The target is 50S ribosomal protein L22 from Candidatus Berkelbacteria.

Target sequence: MKTINITKRYAKIAPRKIRIVGYEIKYLTIEKAQRKLFLIKKYGARILEKMLSNGINILNEKNLEKNDFVISAIRADQGPALKRHIPRSRGRTSPLKKFQSHITIELSKK

Starting nanobody, numbered sequentially along the chain: QVQLQESGGGLVQAGGSLRLSCAASGNISSNDDFGWYRQAPGKEREFVAAIFDGGQPHYADSVKGRFTISRDNAKNTVYLQMNSLKPEDTAVYYCASFAFAYWGQGTQVTVSS

The predicted pose of the binder on its target:
């Protein structure tokens, strides 16, 4: 059984925002997942689209047919938070945390 | 070992309601997300609903407004309230634990027209 993992570290998105898109494409074929991601109007869908394209490139390099594979897992783990400051008034700033994710897509043969 | 047991399926007329339950036992993760998937004969398994460890739900567009997912952490149980059922909802419904990649055995929902 062949399994291909695609990982993106330090994605600028909260893990839950990836998970809501990931749950919708899990267990779909690559082609169905691409179609569904195109229709989803969330930033997480754009990230997953790119990652899936990278996965297709890996499959092509290994002479594997993408139609033989399904999305068997999508994980989004919390990465380090980015600390930022937003100007509020003259001479003052407000702290802002921006969460990041480490995202893994697993492709497994049917 | 985590065990998931679906219940509550059955035969119902279009427009009717069913409530599915998913009881989790064993080494249950309180931080896990749970969800429901369904599979009709000859079709790929599709997402229905998920509920996050904090209680926030997410729904597929095809069921939004008709289905409600909830969880009772004290009972380690996830529920799917299915209202306004349509024949297109006919499928085997599976409960899933996302942290452990576990599936229940499924419960059949049949919606007659």
């Amino acid at each position: 059984m062949k399994t291909i993992n695609i990982t993106k570290r330090y994605a600028k998105i909260a893990p839950r925002k990836i998970r809501i898109v990931g749950y919708e494409i899990k267990y779909l074929t690559i082609e169905k997942a691409q179609r569904k991601l195109f229709l989803i109007k969330k930033y997480g869908a754009r990230i997953l689209e790119k990652m899936l394209s990278n996965g297709i490139n890996i499959l092509n390099e290994k002479n594997l047919e993408k139609n033989d594979f399904v999305i068997s897992a999508i994980r989004a783990d919390q990465g380090p938070a980015l600390k930022r400051h937003i100007p509020r008034s003259r001479g003052r700033t407000s702290p802002l945390k921006k969460f990041q994710s480490h995202i893994t897509i697993e492709l497994s043969k049917k | 070992q985590v065990q998931l047991q679906e219940s509550g399926g059955g035969l119902v007329q279009a427009g009717g309601s069913l409530r599915l339950s998913c009881a989790a036992s064993g080494n249950i993760s309180s931080n896990d997300d749970f969800g429901w998937y369904r599979q009709a004969p000859g079709k790929e398994r599709e997402f229905v609903a998920a509920i996050f460890d904090g209680g926030q739900p997410h729904y597929a567009d095809s069921v939004k407004g008709r289905f409600t997912i909830s969880r009772d952490n004290a009972k380690n149980t996830v529920y799917l309230q299915m209202n306004s059922l349509k024949p297109e909802d006919t499928a085997v419904y599976y409960c899933a634990s996302f942290a452990f990649a576990y599936w229940g055995q499924g419960t059949q929902v049949t919606v007659s027209s």

All structures and binding effects described here are computed, not measured.

## Round 1: CDR1, CDR2 and CDR3

D33E+F52Y+F98K is a predicted loss against the starting design. Originally, the binder's D33 forms a salt bridge with target R19 and a hydrogen bond to Y23, F52 lies against target R16, I20 and Y23, and F98 also rests on Y23. The variant cannot be placed reliably. All three replacements alter the surroundings of that target tyrosine, so none can be singled out.

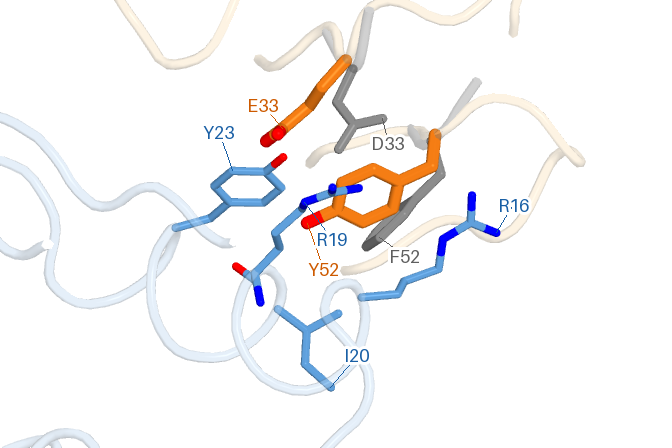
F52Y and D33E laid onto the starting pose near target R16, R19, I20 and Y23, with old side chains gray, new ones orange and target residues blue. Here and below, any dashes link polar atoms that lie close in one sampled model; some don't hold up in repeat predictions, and the text doesn't count them.

## Round 2: position 55

G55D is computed to be unfavorable. This CDR2 glycine has no lasting contact with the target, and the variant's binding mode is uncertain, so contacts don't explain the result. The starting design remains the current lead.

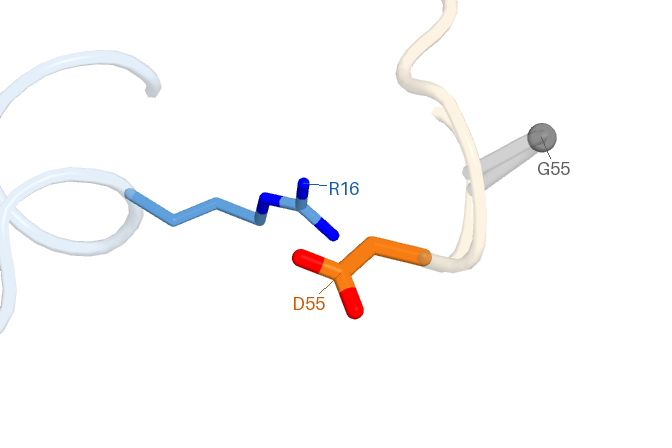
G55D laid onto the starting pose, with target R16.

## Round 3: CDR1 and CDR2

I28V+A50V+D53P gives a predicted gain and becomes the current lead. Position 28 in CDR1 makes no steady contact either way. In CDR2, V50 meets target Y23 as alanine did, with more nonpolar surface, while P53 gives up the aspartate's salt bridge and only grazes target R16. Fuller packing or a stiffer loop could be responsible, but the replacements aren't separated.

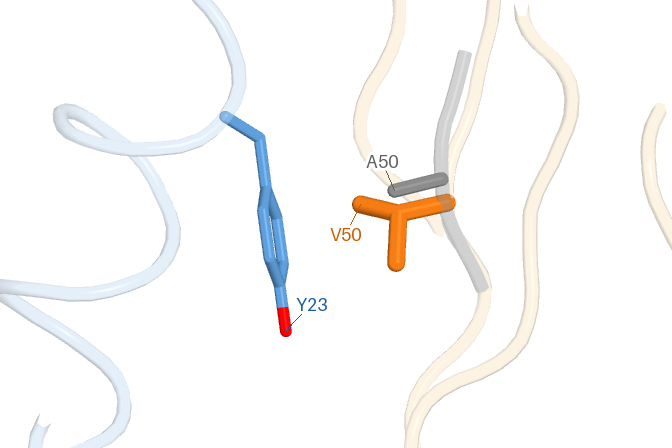
A50V beside target Y23.

## Round 4: positions 53, 54 and 56

With P53L+G54E+Q56L, the nanobody is less likely to bind, by the model. In the current lead, P53 brushes target R16, G54 has no regular partner, and Q56 hydrogen-bonds to R16. Leucine's side chain cannot make that bond, and replacing proline and glycine may reshape the loop. No dependable pose emerges to distinguish these explanations.

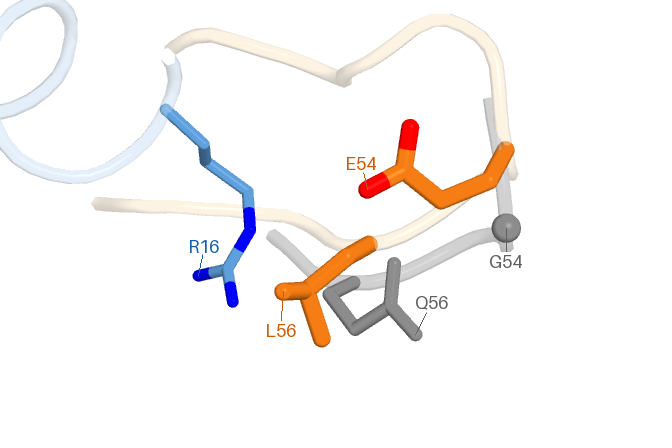
Q56L and G54E with target R16.

## Round 5: positions 50 and 58

V50L+H58F produces a large predicted loss. The binder's V50 sits against target Y23, while H58 touches I20 and hydrogen-bonds to E24. Phenylalanine keeps a ring but cannot donate that bond, and leucine may crowd the tyrosine. Both ideas are inferences, since the variant's placement is unresolved.

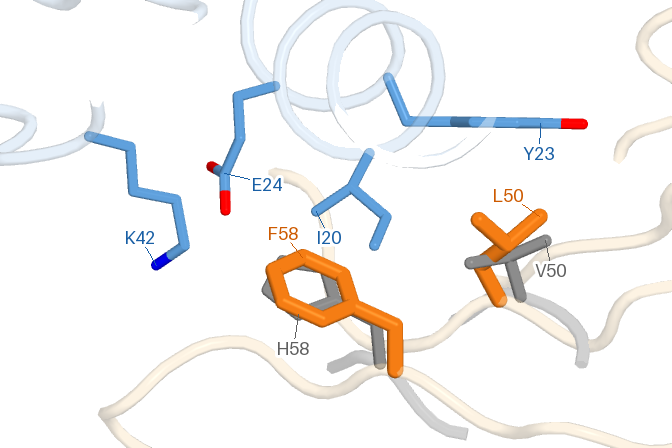
H58F and V50L with target I20, Y23, E24 and K42.

## Round 6: position 99

A99L is computed to be favorable and is carried forward. The CDR3 alanine has no consistent contact, whereas leucine reaches target R19. Arginine has a nonpolar stretch below its charged tip, which plausibly makes a good surface for the longer hydrophobic side chain.

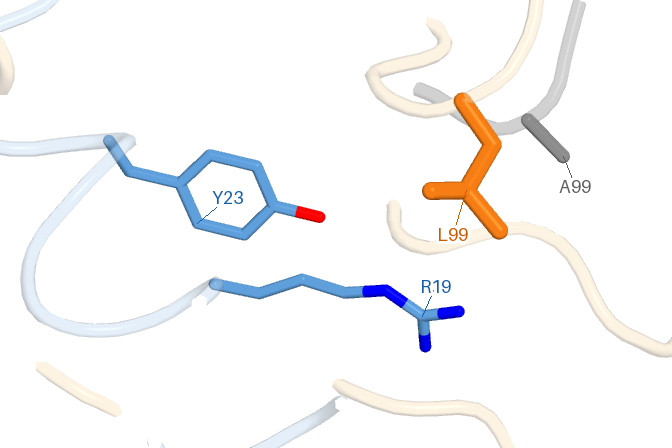
A99L with target R19 and Y23.

## Round 7: position 52

F52W makes the nanobody much less likely to bind, by the model. The CDR2 phenylalanine nestles among target R16, I20 and Y23, all on one helix. With tryptophan there is no trustworthy pose, which suggests that the larger ring system doesn't fit this spot.

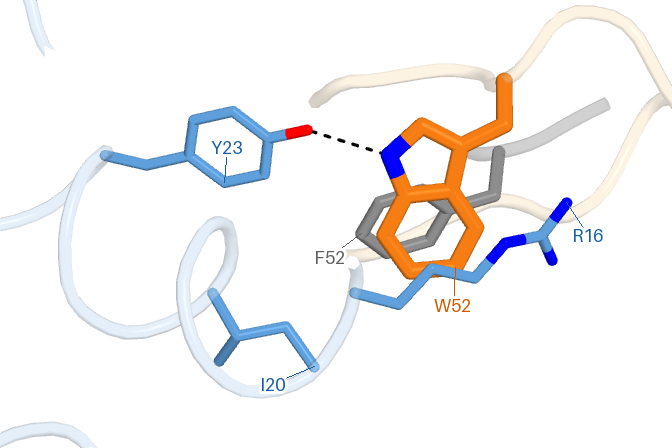
F52W with target R16, I20 and Y23.

## Round 8: position 56

Q56E comes out as a predicted loss. The binder's hydrogen bond to target R16 becomes a salt bridge, and D33 regains a salt bridge with target R19 that the current lead lacks. However, L99 loses its contact with R19. The added charge pairing apparently fails to compensate, perhaps because exposed charges already interact well with water. Q56 stays.

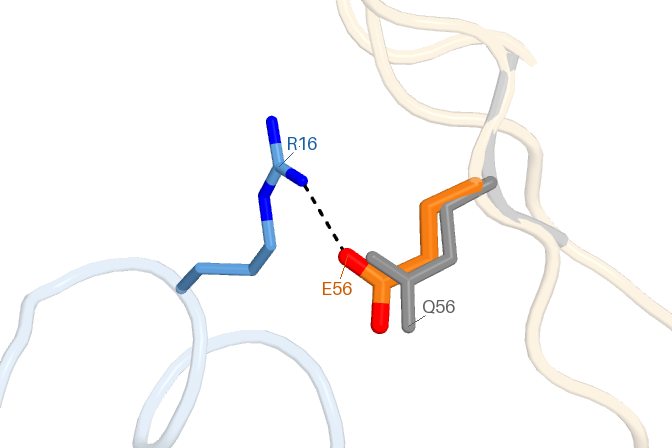
Q56E beside target R16.

## Round 9: positions 33 and 53

D33E+P53H is computed to be strongly unfavorable. In the current lead, D33 leans against target Y23 and hydrogen-bonds to it, and P53 just skims target R16. Glutamate lengthens the acidic side chain, while histidine adds bulk and removes proline's backbone restraint. Without a credible pose, the contacts can't show which matters.

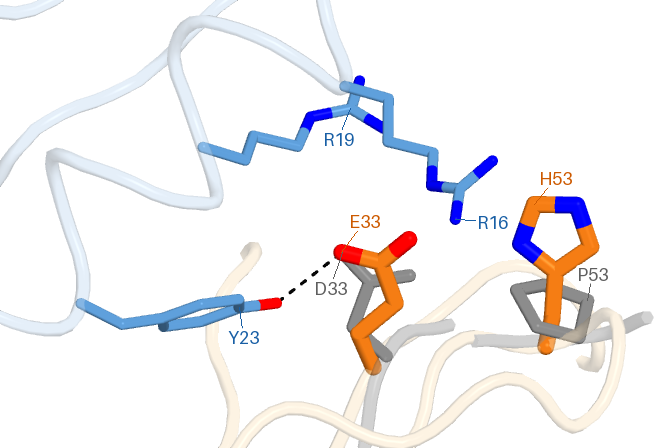
D33E and P53H with target R16, R19 and Y23.

## Round 10: positions 33 and 58

For D33A+H58Y the predicted loss is large, and the model cannot settle on a complex. Alanine removes the group that hydrogen-bonds to target Y23. Tyrosine is longer than histidine and may be unable to reproduce its fit against target I20 and its bond to E24. Either change could account for the loss.

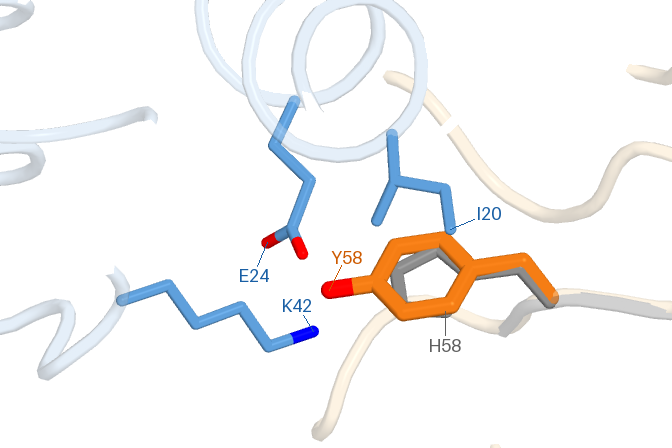
H58Y laid onto the current lead's pose, with target I20, E24 and K42.

## Round 11: position 52

F52L is also a large predicted loss. Leucine still touches target R16 but loses I20 and Y23. The effect spreads, as the binder's Q56 and H58 lose their hydrogen bonds to R16 and E24, and L99 comes away from R19. Together with round 7, this suggests that phenylalanine's size and flat shape help seat the surrounding interface.

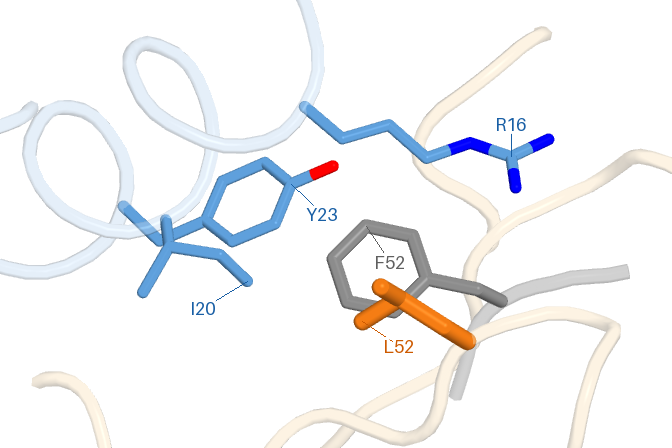
F52L with target R16, I20 and Y23.

## Round 12: positions 53 and 99

By the model, P53V+L99A is far less likely to bind. Valine loses proline's faint contact with target R16, and alanine no longer reaches target R19. Undoing the favorable replacement from round 6 probably contributes, although P53V may add a cost of its own.

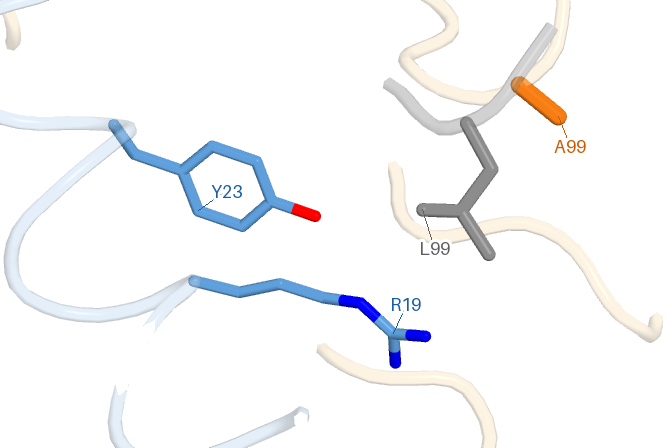
L99A with target R19 and Y23.

## Round 13: positions 52, 58 and 98

F52Y+H58M+F98W is computed to be highly unfavorable, with no reliable binding geometry. The binder's F52 and F98 both contact target Y23, and both grow here. Methionine cannot replace the hydrogen bond from H58 to target E24. Crowding and the missing bond are plausible causes, but their shares are unknown.

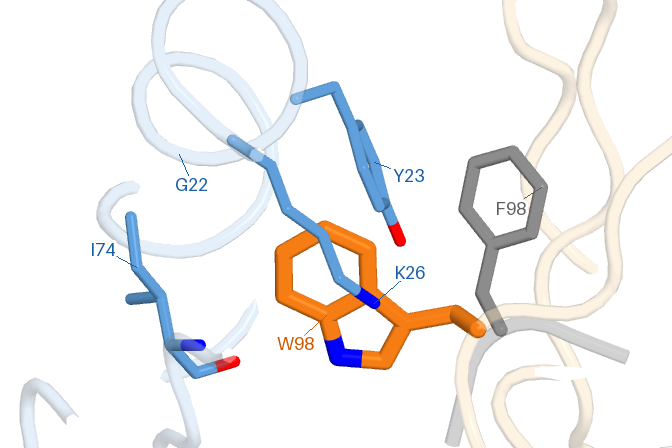
F98W with target G22, Y23, K26 and I74.

## Round 14: positions 55 and 57

G55D+P57T makes the nanobody more likely to bind, by the model, and becomes the current lead. Neither CDR2 position holds a contact with the target before or after, but the backbone of P53 gains a hydrogen bond to target R16, suggesting a shift in the loop. G55D alone was unfavorable in round 2, so the gain may depend on P57T or on replacements adopted since then.

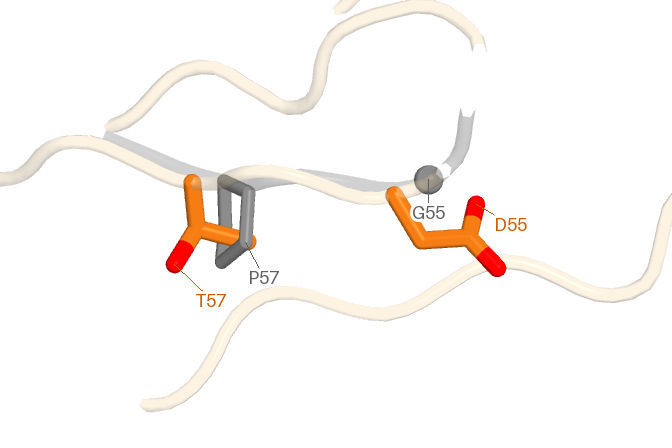
G55D and P57T, with no target residue close enough to be drawn.

## Round 15: position 33

On its own, D33E brings a predicted gain and is kept. Glutamate preserves the hydrogen bond to target Y23, and now also lies along target R19 and forms a salt bridge with it. The extra methylene probably lets the CDR1 carboxylate serve both partners. The losses in rounds 1 and 9 may therefore reflect the accompanying replacements or the earlier backgrounds.

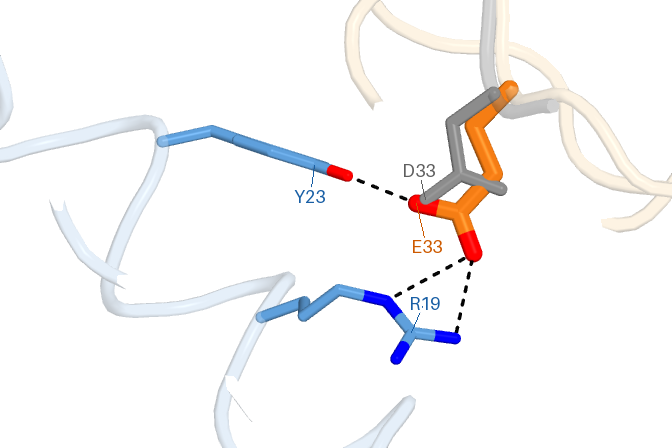
D33E with target R19 and Y23.

## Round 16: position 99

L99S leads to a large predicted loss. Small, polar serine loses leucine's contact with target R19 and finds no stable substitute. Like alanine, it seems too short to cover the arginine, so L99 stays.

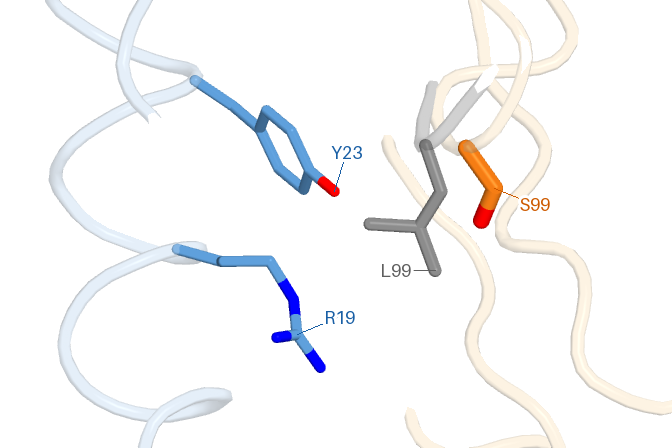
L99S with target R19 and Y23.

## What this target wants

The best design comes from round 15 and carries I28V+D33E+A50V+D53P+G55D+P57T+A99L. It is predicted to bind far better than the start, with a confidently modelled interface.

Final sequence: QVQLQESGGGLVQAGGSLRLSCAASGNVSSNDEFGWYRQAPGKEREFVAVIFPGDQTHYADSVKGRFTISRDNAKNTVYLQMNSLKPEDTAVYYCASFLFAYWGQGTQVTVSS

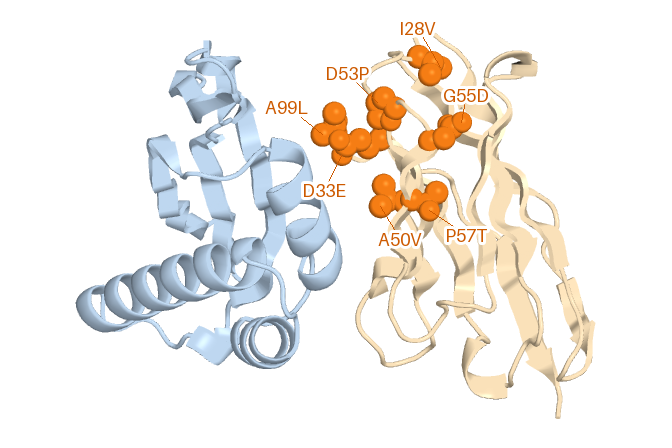
The whole final complex, with the target pale blue, the binder pale orange and side chains that differ from the start as orange spheres.

The predictions favor a binder that surrounds target Y23 with close-fitting nonpolar side chains, here F47, V50, F52 and F98. The evidence is clearest at position 52, where phenylalanine also covers target R16 and I20, and both tryptophan and leucine fare much worse.

At target R19, the model prefers charge pairing together with nonpolar cover, supplied by the binder's E33 and L99. At target R16, neutral hydrogen bonds from Q56 and the P53 backbone suffice. Binder H58 links target I20 and E24, and every variant replacing it does much worse, though always alongside other replacements.

The framework completes the modelled interface. Its Y37, R45 and W103 rest against target Y27, Y37 also hydrogen-bonds to the backbone of Y23, and E44 pairs with target K32. These positions were never varied, so their preferences are untested.

The predictions argue against resizing F52, putting a small residue at 99, or adding a salt bridge at the expense of existing packing, as Q56E does.